Changes to a minibinder against a Spirosomataceae nucleic acid-binding protein

The target was a nucleic acid-binding protein from Spirosomataceae, or possibly one domain of it.

Target sequence: MILIDTSILIEYFRKQHKNKTLLFKLFSENESLAISVITKYELLIGSNQQQDLFWEFLLQQLTVISLDEAIIDETISIKKELKVKNNEIGLANMIIAAKARFNDFELATLNINHFNKVNRLRIVRI

Starting minibinder sequence: SSNLSPEEKLAARVASAVKEIRAALKENDKLVKQMEKDGDPEAKTQRSMHKEIKKAFKKAKKDGDAEALGIWLFLLLVIIIKIKAAQ

All structures here were computer models, and the effects on binding were predicted from them, not measured.

The first design made the change G70R in the binder's third helix, where Gly70 only grazed the target's Lys18. It ranked far worse than the starting sequence, which remained the current lead. The complex could no longer be modelled with confidence, so there were no new contacts to read. A long, positively charged side chain beside a target lysine probably brought both crowding and repulsion.

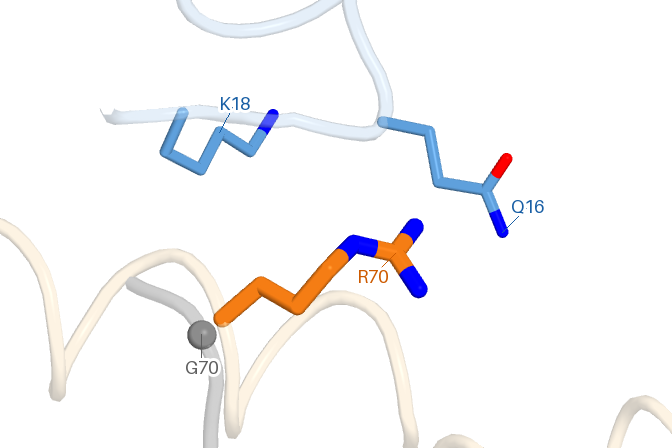
G70R near the target's Gln16 and Lys18, with the old side chain in gray, the new one in orange and the target's residues in blue. These views use one predicted model apiece and draw its polar contacts as dashes; the description keeps to bonds found in a majority of the models.

Further along that helix, L75D replaced a leucine that lay against the target's Phe54, Phe57 and Leu58. This was predicted to be strongly deleterious, and the binder had no reliable placement. Those three target residues form a greasy helical face, where an aspartate would likely have to shed its water with nothing to satisfy its charge.

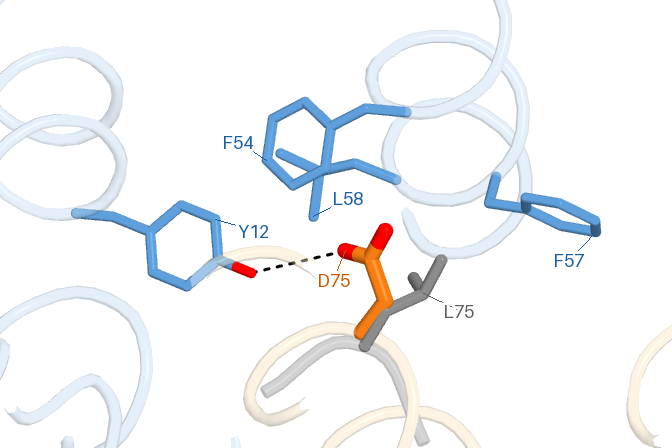
L75D with the target's Tyr12, Phe54, Phe57 and Leu58.

F74L/L75R altered the same leucine together with its neighbor. The binder's Phe74 reached widely across the target, touching Tyr12, Lys18, Leu23, Phe24, Phe27 and Phe54. The pair ranked far lower, again without a dependable model of the complex. Leucine may have underfilled the space left by the ring, but a charge at position 75 had already been costly by itself, so the effect of F74L could not be separated out.

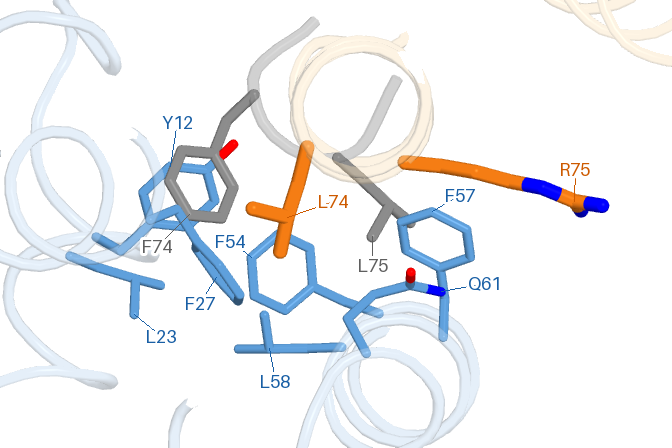
F74L/L75R among the target's Tyr12, Leu23, Phe27, Phe54, Phe57, Leu58 and Gln61.

Next came T45N/L77M. Thr45, in the binder's second helix, brushed the target's Gln60, while Leu77, in the third, rested on the target's Phe24. The design ranked better and became the current lead. Asn45 formed a hydrogen bond to Gln60, and Met77 kept the contact with Phe24. Elsewhere, the binder's Val78 lost touch with Phe24, and its Lys82 lost a hydrogen bond to the backbone of the target's Glu31. An amide is a natural partner for glutamine, and flexible methionine sits well against an aromatic ring, so either change could have supplied the gain.

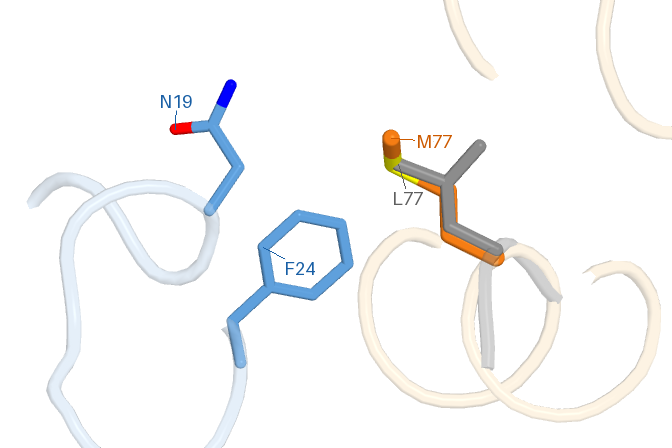
L77M beside the target's Asn19 and Phe24.

In E67D/V78Q, the binder's Glu67 had no consistent partner, whereas its Val78 sat against the target's Phe27 and Gln61. The result ranked far below the current lead, and the binder's position became uncertain. I suspect the glutamine, which put a longer, polar side chain where a compact hydrophobic one had met a ring, though the two changes were not tested apart.

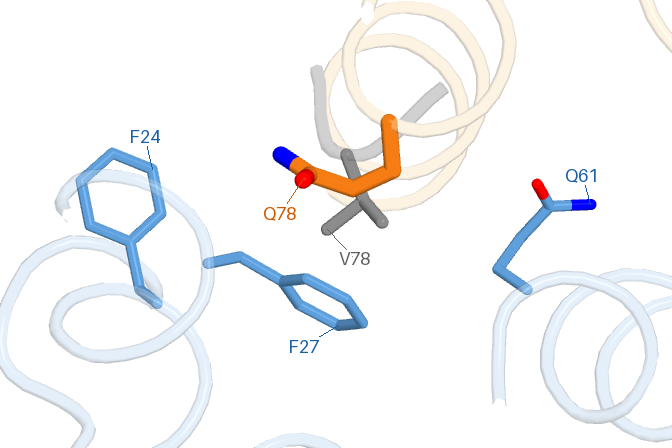
V78Q with the target's Phe24, Phe27 and Gln61.

A68Y/I81M changed opposite ends of the third helix's contact face. Ala68 had been in slight contact with the target's Gln50, and Ile81 had leaned on its Phe24 and Ser28. The prediction was strongly deleterious. Tyr68 lay against Gln50 and Gln51 and hydrogen-bonded to the latter, while Met81 kept Ser28 but traded Phe24 for Phe27. The binder's Ile71 picked up the target's Phe13, and Phe74 lost Phe54. This suggests that the helix shifted in its seat, and that new contacts at the edge did not pay for the poorer fit.

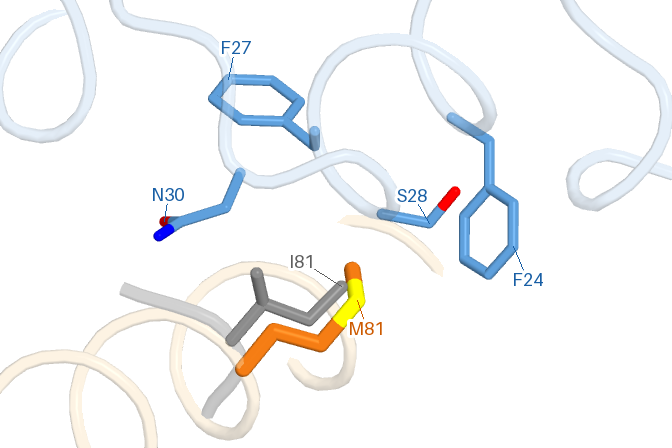
I81M near the target's Phe24, Phe27, Ser28 and Asn30.

N3D/N45K combined a change at Asn3, in a binder loop with no regular target contact, with one at Asn45, the hydrogen-bond partner of the target's Gln60. This design ranked worse. Asp3 made no steady contact either, and Lys45 lay against Gln60 without bonding to it. The lost hydrogen bond was the simplest explanation, and it would fit asparagine having helped earlier, although an indirect effect of N3D could not be excluded.

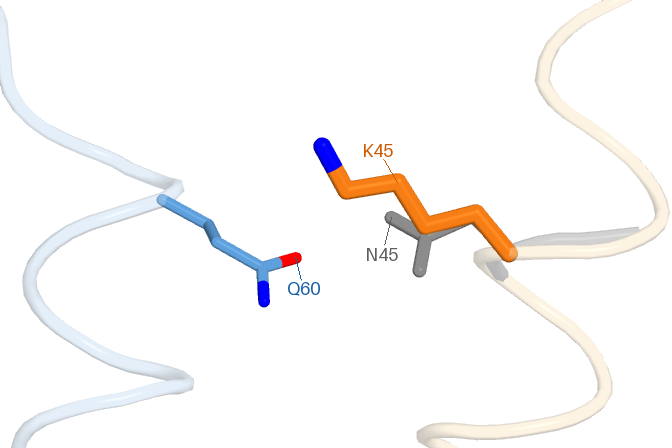
N45K beside the target's Gln60.

The single change E52I replaced a glutamate in the binder's second helix that lay along the target's Phe57. It ranked lower than the current lead. Ile52 retained Phe57 and also reached the target's Leu53, so the contacts did not explain the loss. Perhaps this position stays partly in water, where an acidic side chain is more comfortable than a branched hydrophobic one.

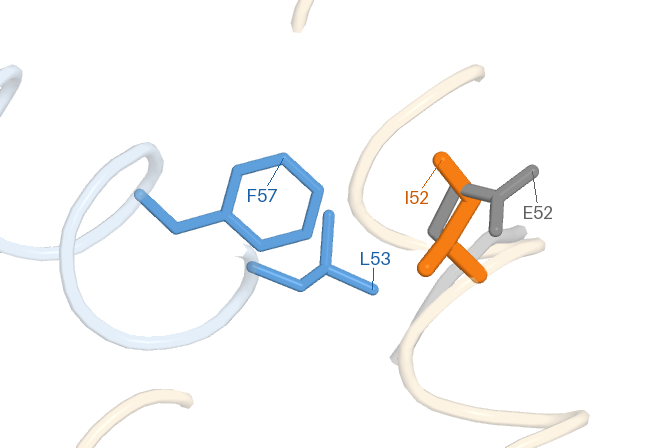
E52I with the target's Leu53 and Phe57.

E67L/I71A returned to the binder's Glu67, still without a steady partner, and shortened Ile71, which touched the target's Phe54. The combination ranked much worse. Leu67 skimmed the target's Phe13, Arg14, Lys15, Gln16 and Lys18. Ala71 stayed against Phe54 and made a backbone hydrogen bond to Tyr12, and the binder's Lys82 gained one to the backbone of Gln61. However, Phe74 lost Lys18 and Phe54, and Ile81 lost Phe24. The main hydrophobic contacts seem to have loosened, and removing an acid near a basic stretch of the target may have added to the cost.

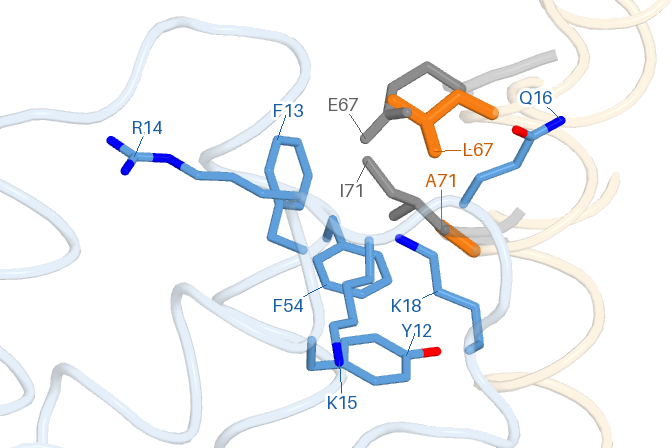
I71A/E67L with the target's Tyr12, Phe13, Arg14, Lys15, Gln16, Lys18 and Phe54.

Glu67 was changed again in E67A/I79T, this time alongside Ile79, which rested against the target's Gln61. This too was predicted to be strongly deleterious, and no trustworthy arrangement of the two chains emerged. Threonine offers less nonpolar surface than isoleucine, which may have mattered. Yet all three designs that replaced Glu67 fell sharply, so the glutamate might have had a role that its contacts did not show. Each carried a second change, leaving the question open.

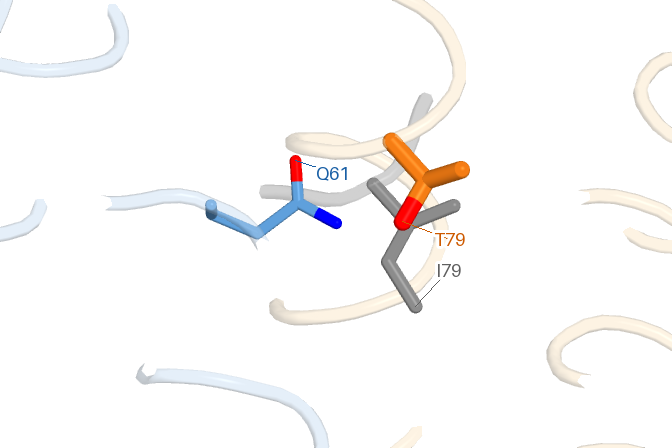
I79T beside the target's Gln61.

A17Y/G70D involved Ala17, in the binder's first helix and without a lasting target contact, and Gly70, at the fringe of the target's Lys18. The design ranked far higher and took over as the current lead. Tyr17 hydrogen-bonded to the target's His17. Asp70 nestled against His17 and Lys18 and made hydrogen bonds to the backbone of both. The hydrophobic residues gained as well, with Ile71 reaching Lys18, Phe74 reaching Leu58 and Val78 recovering Phe24.

A short carboxylate is well suited to accepting hydrogen bonds from a loop's backbone amides, and the nearby lysine should favor its charge. That reading also fits the poor result with arginine at position 70. Still, Tyr17 engaged the same target loop, so the credit belonged to the pair.

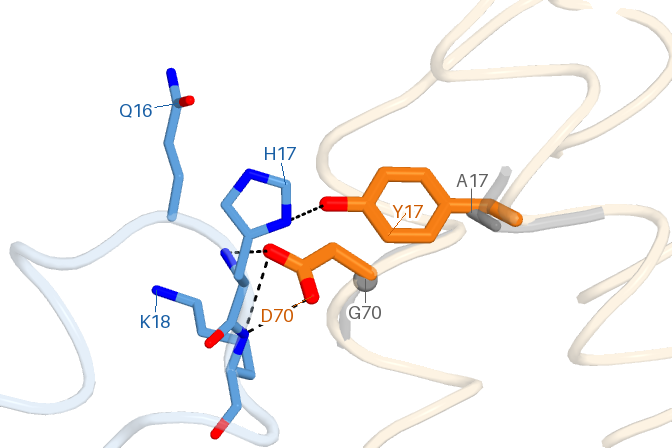
G70D/A17Y with the target's Gln16, His17 and Lys18.

M77A/V78A trimmed two adjacent binder side chains. Both touched the target's Phe24, and Val78 also met Phe27 and Gln61. The design ranked far worse, with the binding geometry left unresolved. Alanine favors helices, so the likelier problem was the loss of nonpolar bulk over the two phenylalanines.

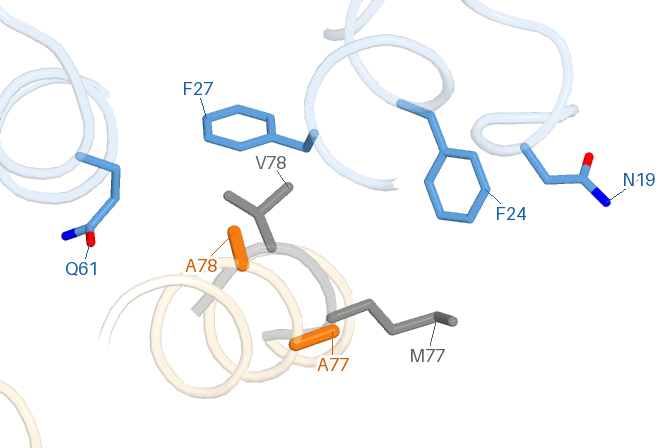
V78A/M77A near the target's Asn19, Phe24, Phe27 and Gln61.

I71D put an acid in place of the binder isoleucine that lay between the target's Lys18 and Phe54. It was predicted to be beneficial and was carried forward as the current lead. Asp71 kept the contact with Phe54 and hydrogen-bonded to the target's Tyr12. The binder's Arg13 regained its contact with Gln16, while Phe74 lost Phe54. Unlike position 75, position 71 apparently sits at the border of the hydrophobic patch, where a carboxylate can find a polar partner such as a tyrosine hydroxyl. The alanine tried earlier had only its backbone to offer Tyr12.

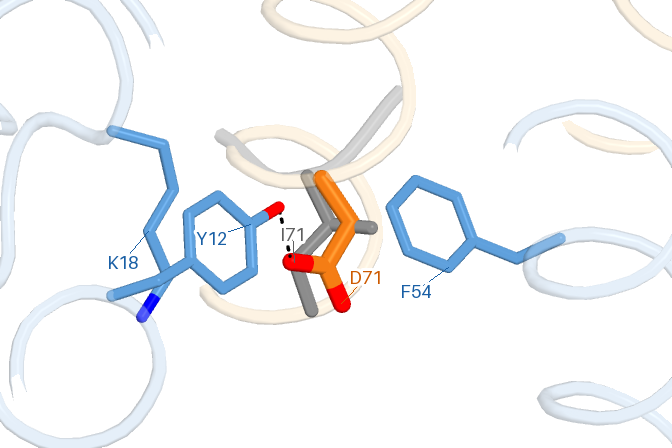
I71D with the target's Tyr12, Lys18 and Phe54.

In the binder's first helix, R13Q replaced the arginine that lay against the target's Gln16. The change was predicted to be neutral and was not kept. Gln13 made only glancing contact with Gln16 and His17, which suggested that the arginine had contributed little.

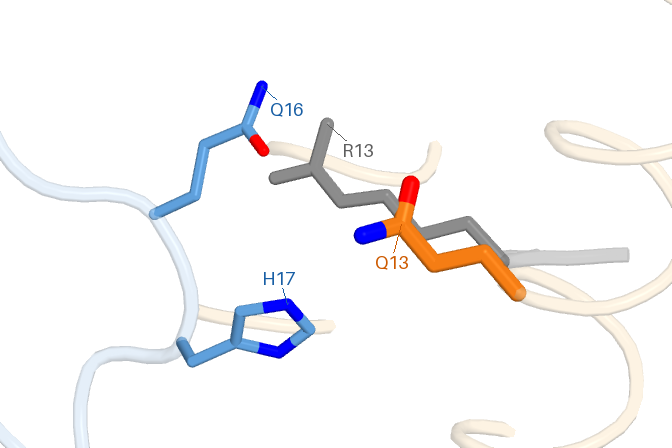
R13Q near the target's Gln16 and His17.

M77F/K82Y introduced two aromatic rings. In the current lead, Met77 touched the target's Asn19 and Phe24, while Lys82 lay against Gln61 and was once more hydrogen-bonded to the backbone of Glu31. The design ranked lower. Phe77 kept both of the methionine's partners. Tyr82 contacted Phe27 and Gln61 and bonded to the backbone of Asn30 in place of Glu31, and the binder's Trp72 and Phe74 gained Phe57 and Phe54, respectively. The contacts gave no clear reason for the drop, though rigid rings may have fitted less easily than the flexible chains they replaced.

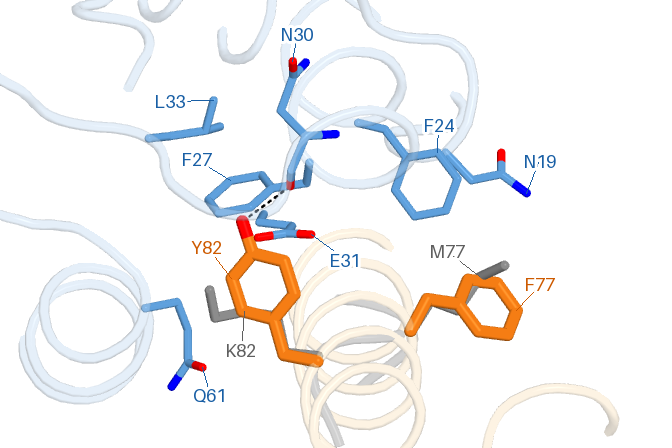
K82Y/M77F with the target's Asn19, Phe24, Phe27, Asn30, Glu31, Leu33 and Gln61.

A68M/K82R paired a different replacement for that lysine with a change at Ala68, which by now had no consistent target contact. It ranked about level with the current lead, which stayed in place. Met68 reached the target's Gln50, and Arg82 touched Phe27 and Gln61, hydrogen-bonding to Gln61 instead of Glu31. Trp72 and Phe74 gained the same contacts as in the previous design. Arginine plausibly stood in for lysine as another long, basic hydrogen-bond donor, although opposing effects of the two changes could have cancelled.

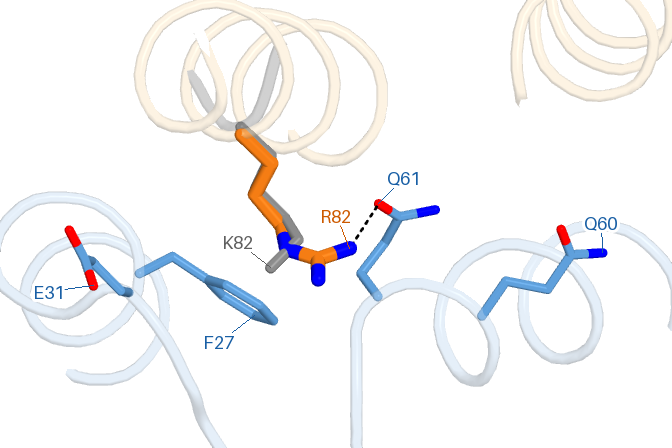
K82R with the target's Phe27, Glu31, Gln60 and Gln61.

R13E reversed the charge of the binder's Arg13, the neighbor of the target's Gln16. The ranking was essentially unchanged, and the arginine was retained. Glu13 only brushed the target's His17. With positive, neutral and negative side chains all ranking alike, this position appeared to be peripheral.

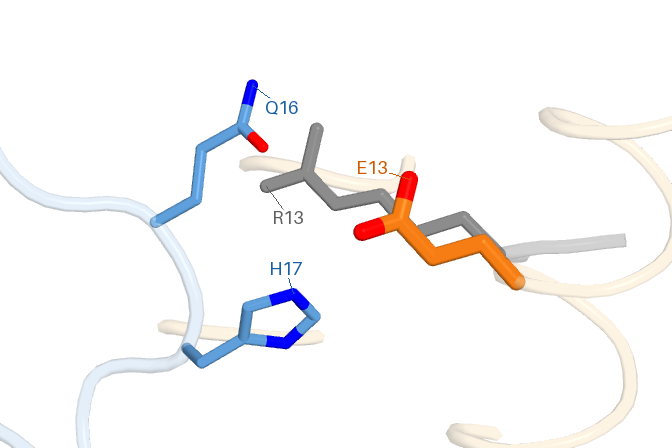
R13E near the target's Gln16 and His17.

E52D shortened the binder glutamate lying on the target's Phe57. The prediction was neutral, so the current lead stood. Asp52 still touched Phe57, while the binder's Arg13 gained His17 and its Trp72 gained Phe57. Set beside the isoleucine result, this suggested that acidic or polar character mattered more here than length.

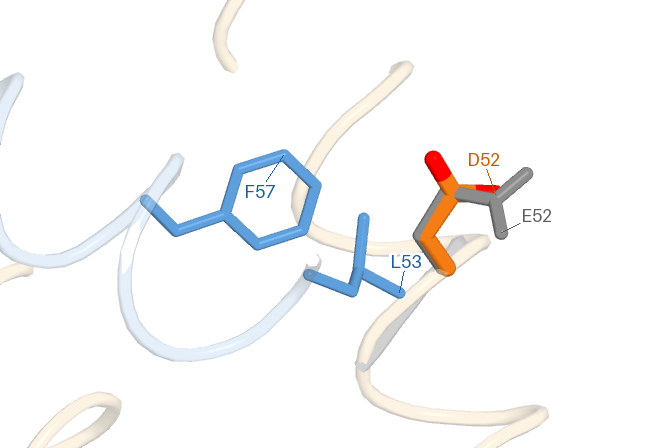
E52D with the target's Leu53 and Phe57.

The best design overall was the one reached with I71D, which carried A17Y/T45N/G70D/I71D/L77M. It ranked far better than the start, and its interface was modelled with confidence.

Final minibinder sequence: SSNLSPEEKLAARVASYVKEIRAALKENDKLVKQMEKDGDPEAKNQRSMHKEIKKAFKKAKKDGDAEALDDWLFLLMVIIIKIKAAQ

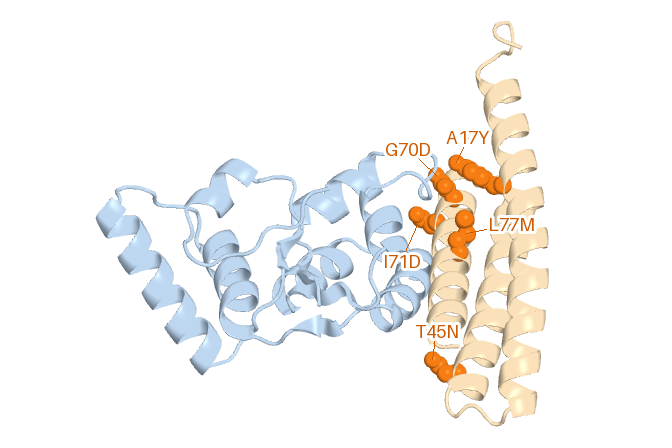
The whole final complex, with the target in pale blue, the binder in pale orange and the side chains that differ from the start as orange spheres.

For this target, the predictions favor a hydrophobic third helix laid across the target's Phe24, Phe27, Phe54, Phe57 and Leu58. In the best design, the binder's Phe74 and Leu75 formed the center, flanked by Trp72, Met77, Val78, Ile79 and Ile81, with Met49 and Ile53 from the second helix covering Phe57. The case for a nonpolar side chain was clearest at position 75, since the others were changed only in pairs or not at all.

Around that center, the predictions favor polar side chains with specific partners: Asp70 and Tyr17 for the target's His17 and Lys18 loop, Asp71 for its Tyr12, and Asn45 for its Gln60. Binder position 52 suited either acid, position 82 appeared to accept lysine or arginine, and position 13 was permissive. The predictions argue against charge at 75, arginine at 70, isoleucine at 52 and shrinking 77 and 78 together. Less firmly, they argue against polar residues at 78 or 79, against replacing Glu67, and against adding bulk at the edges simply to make more contacts.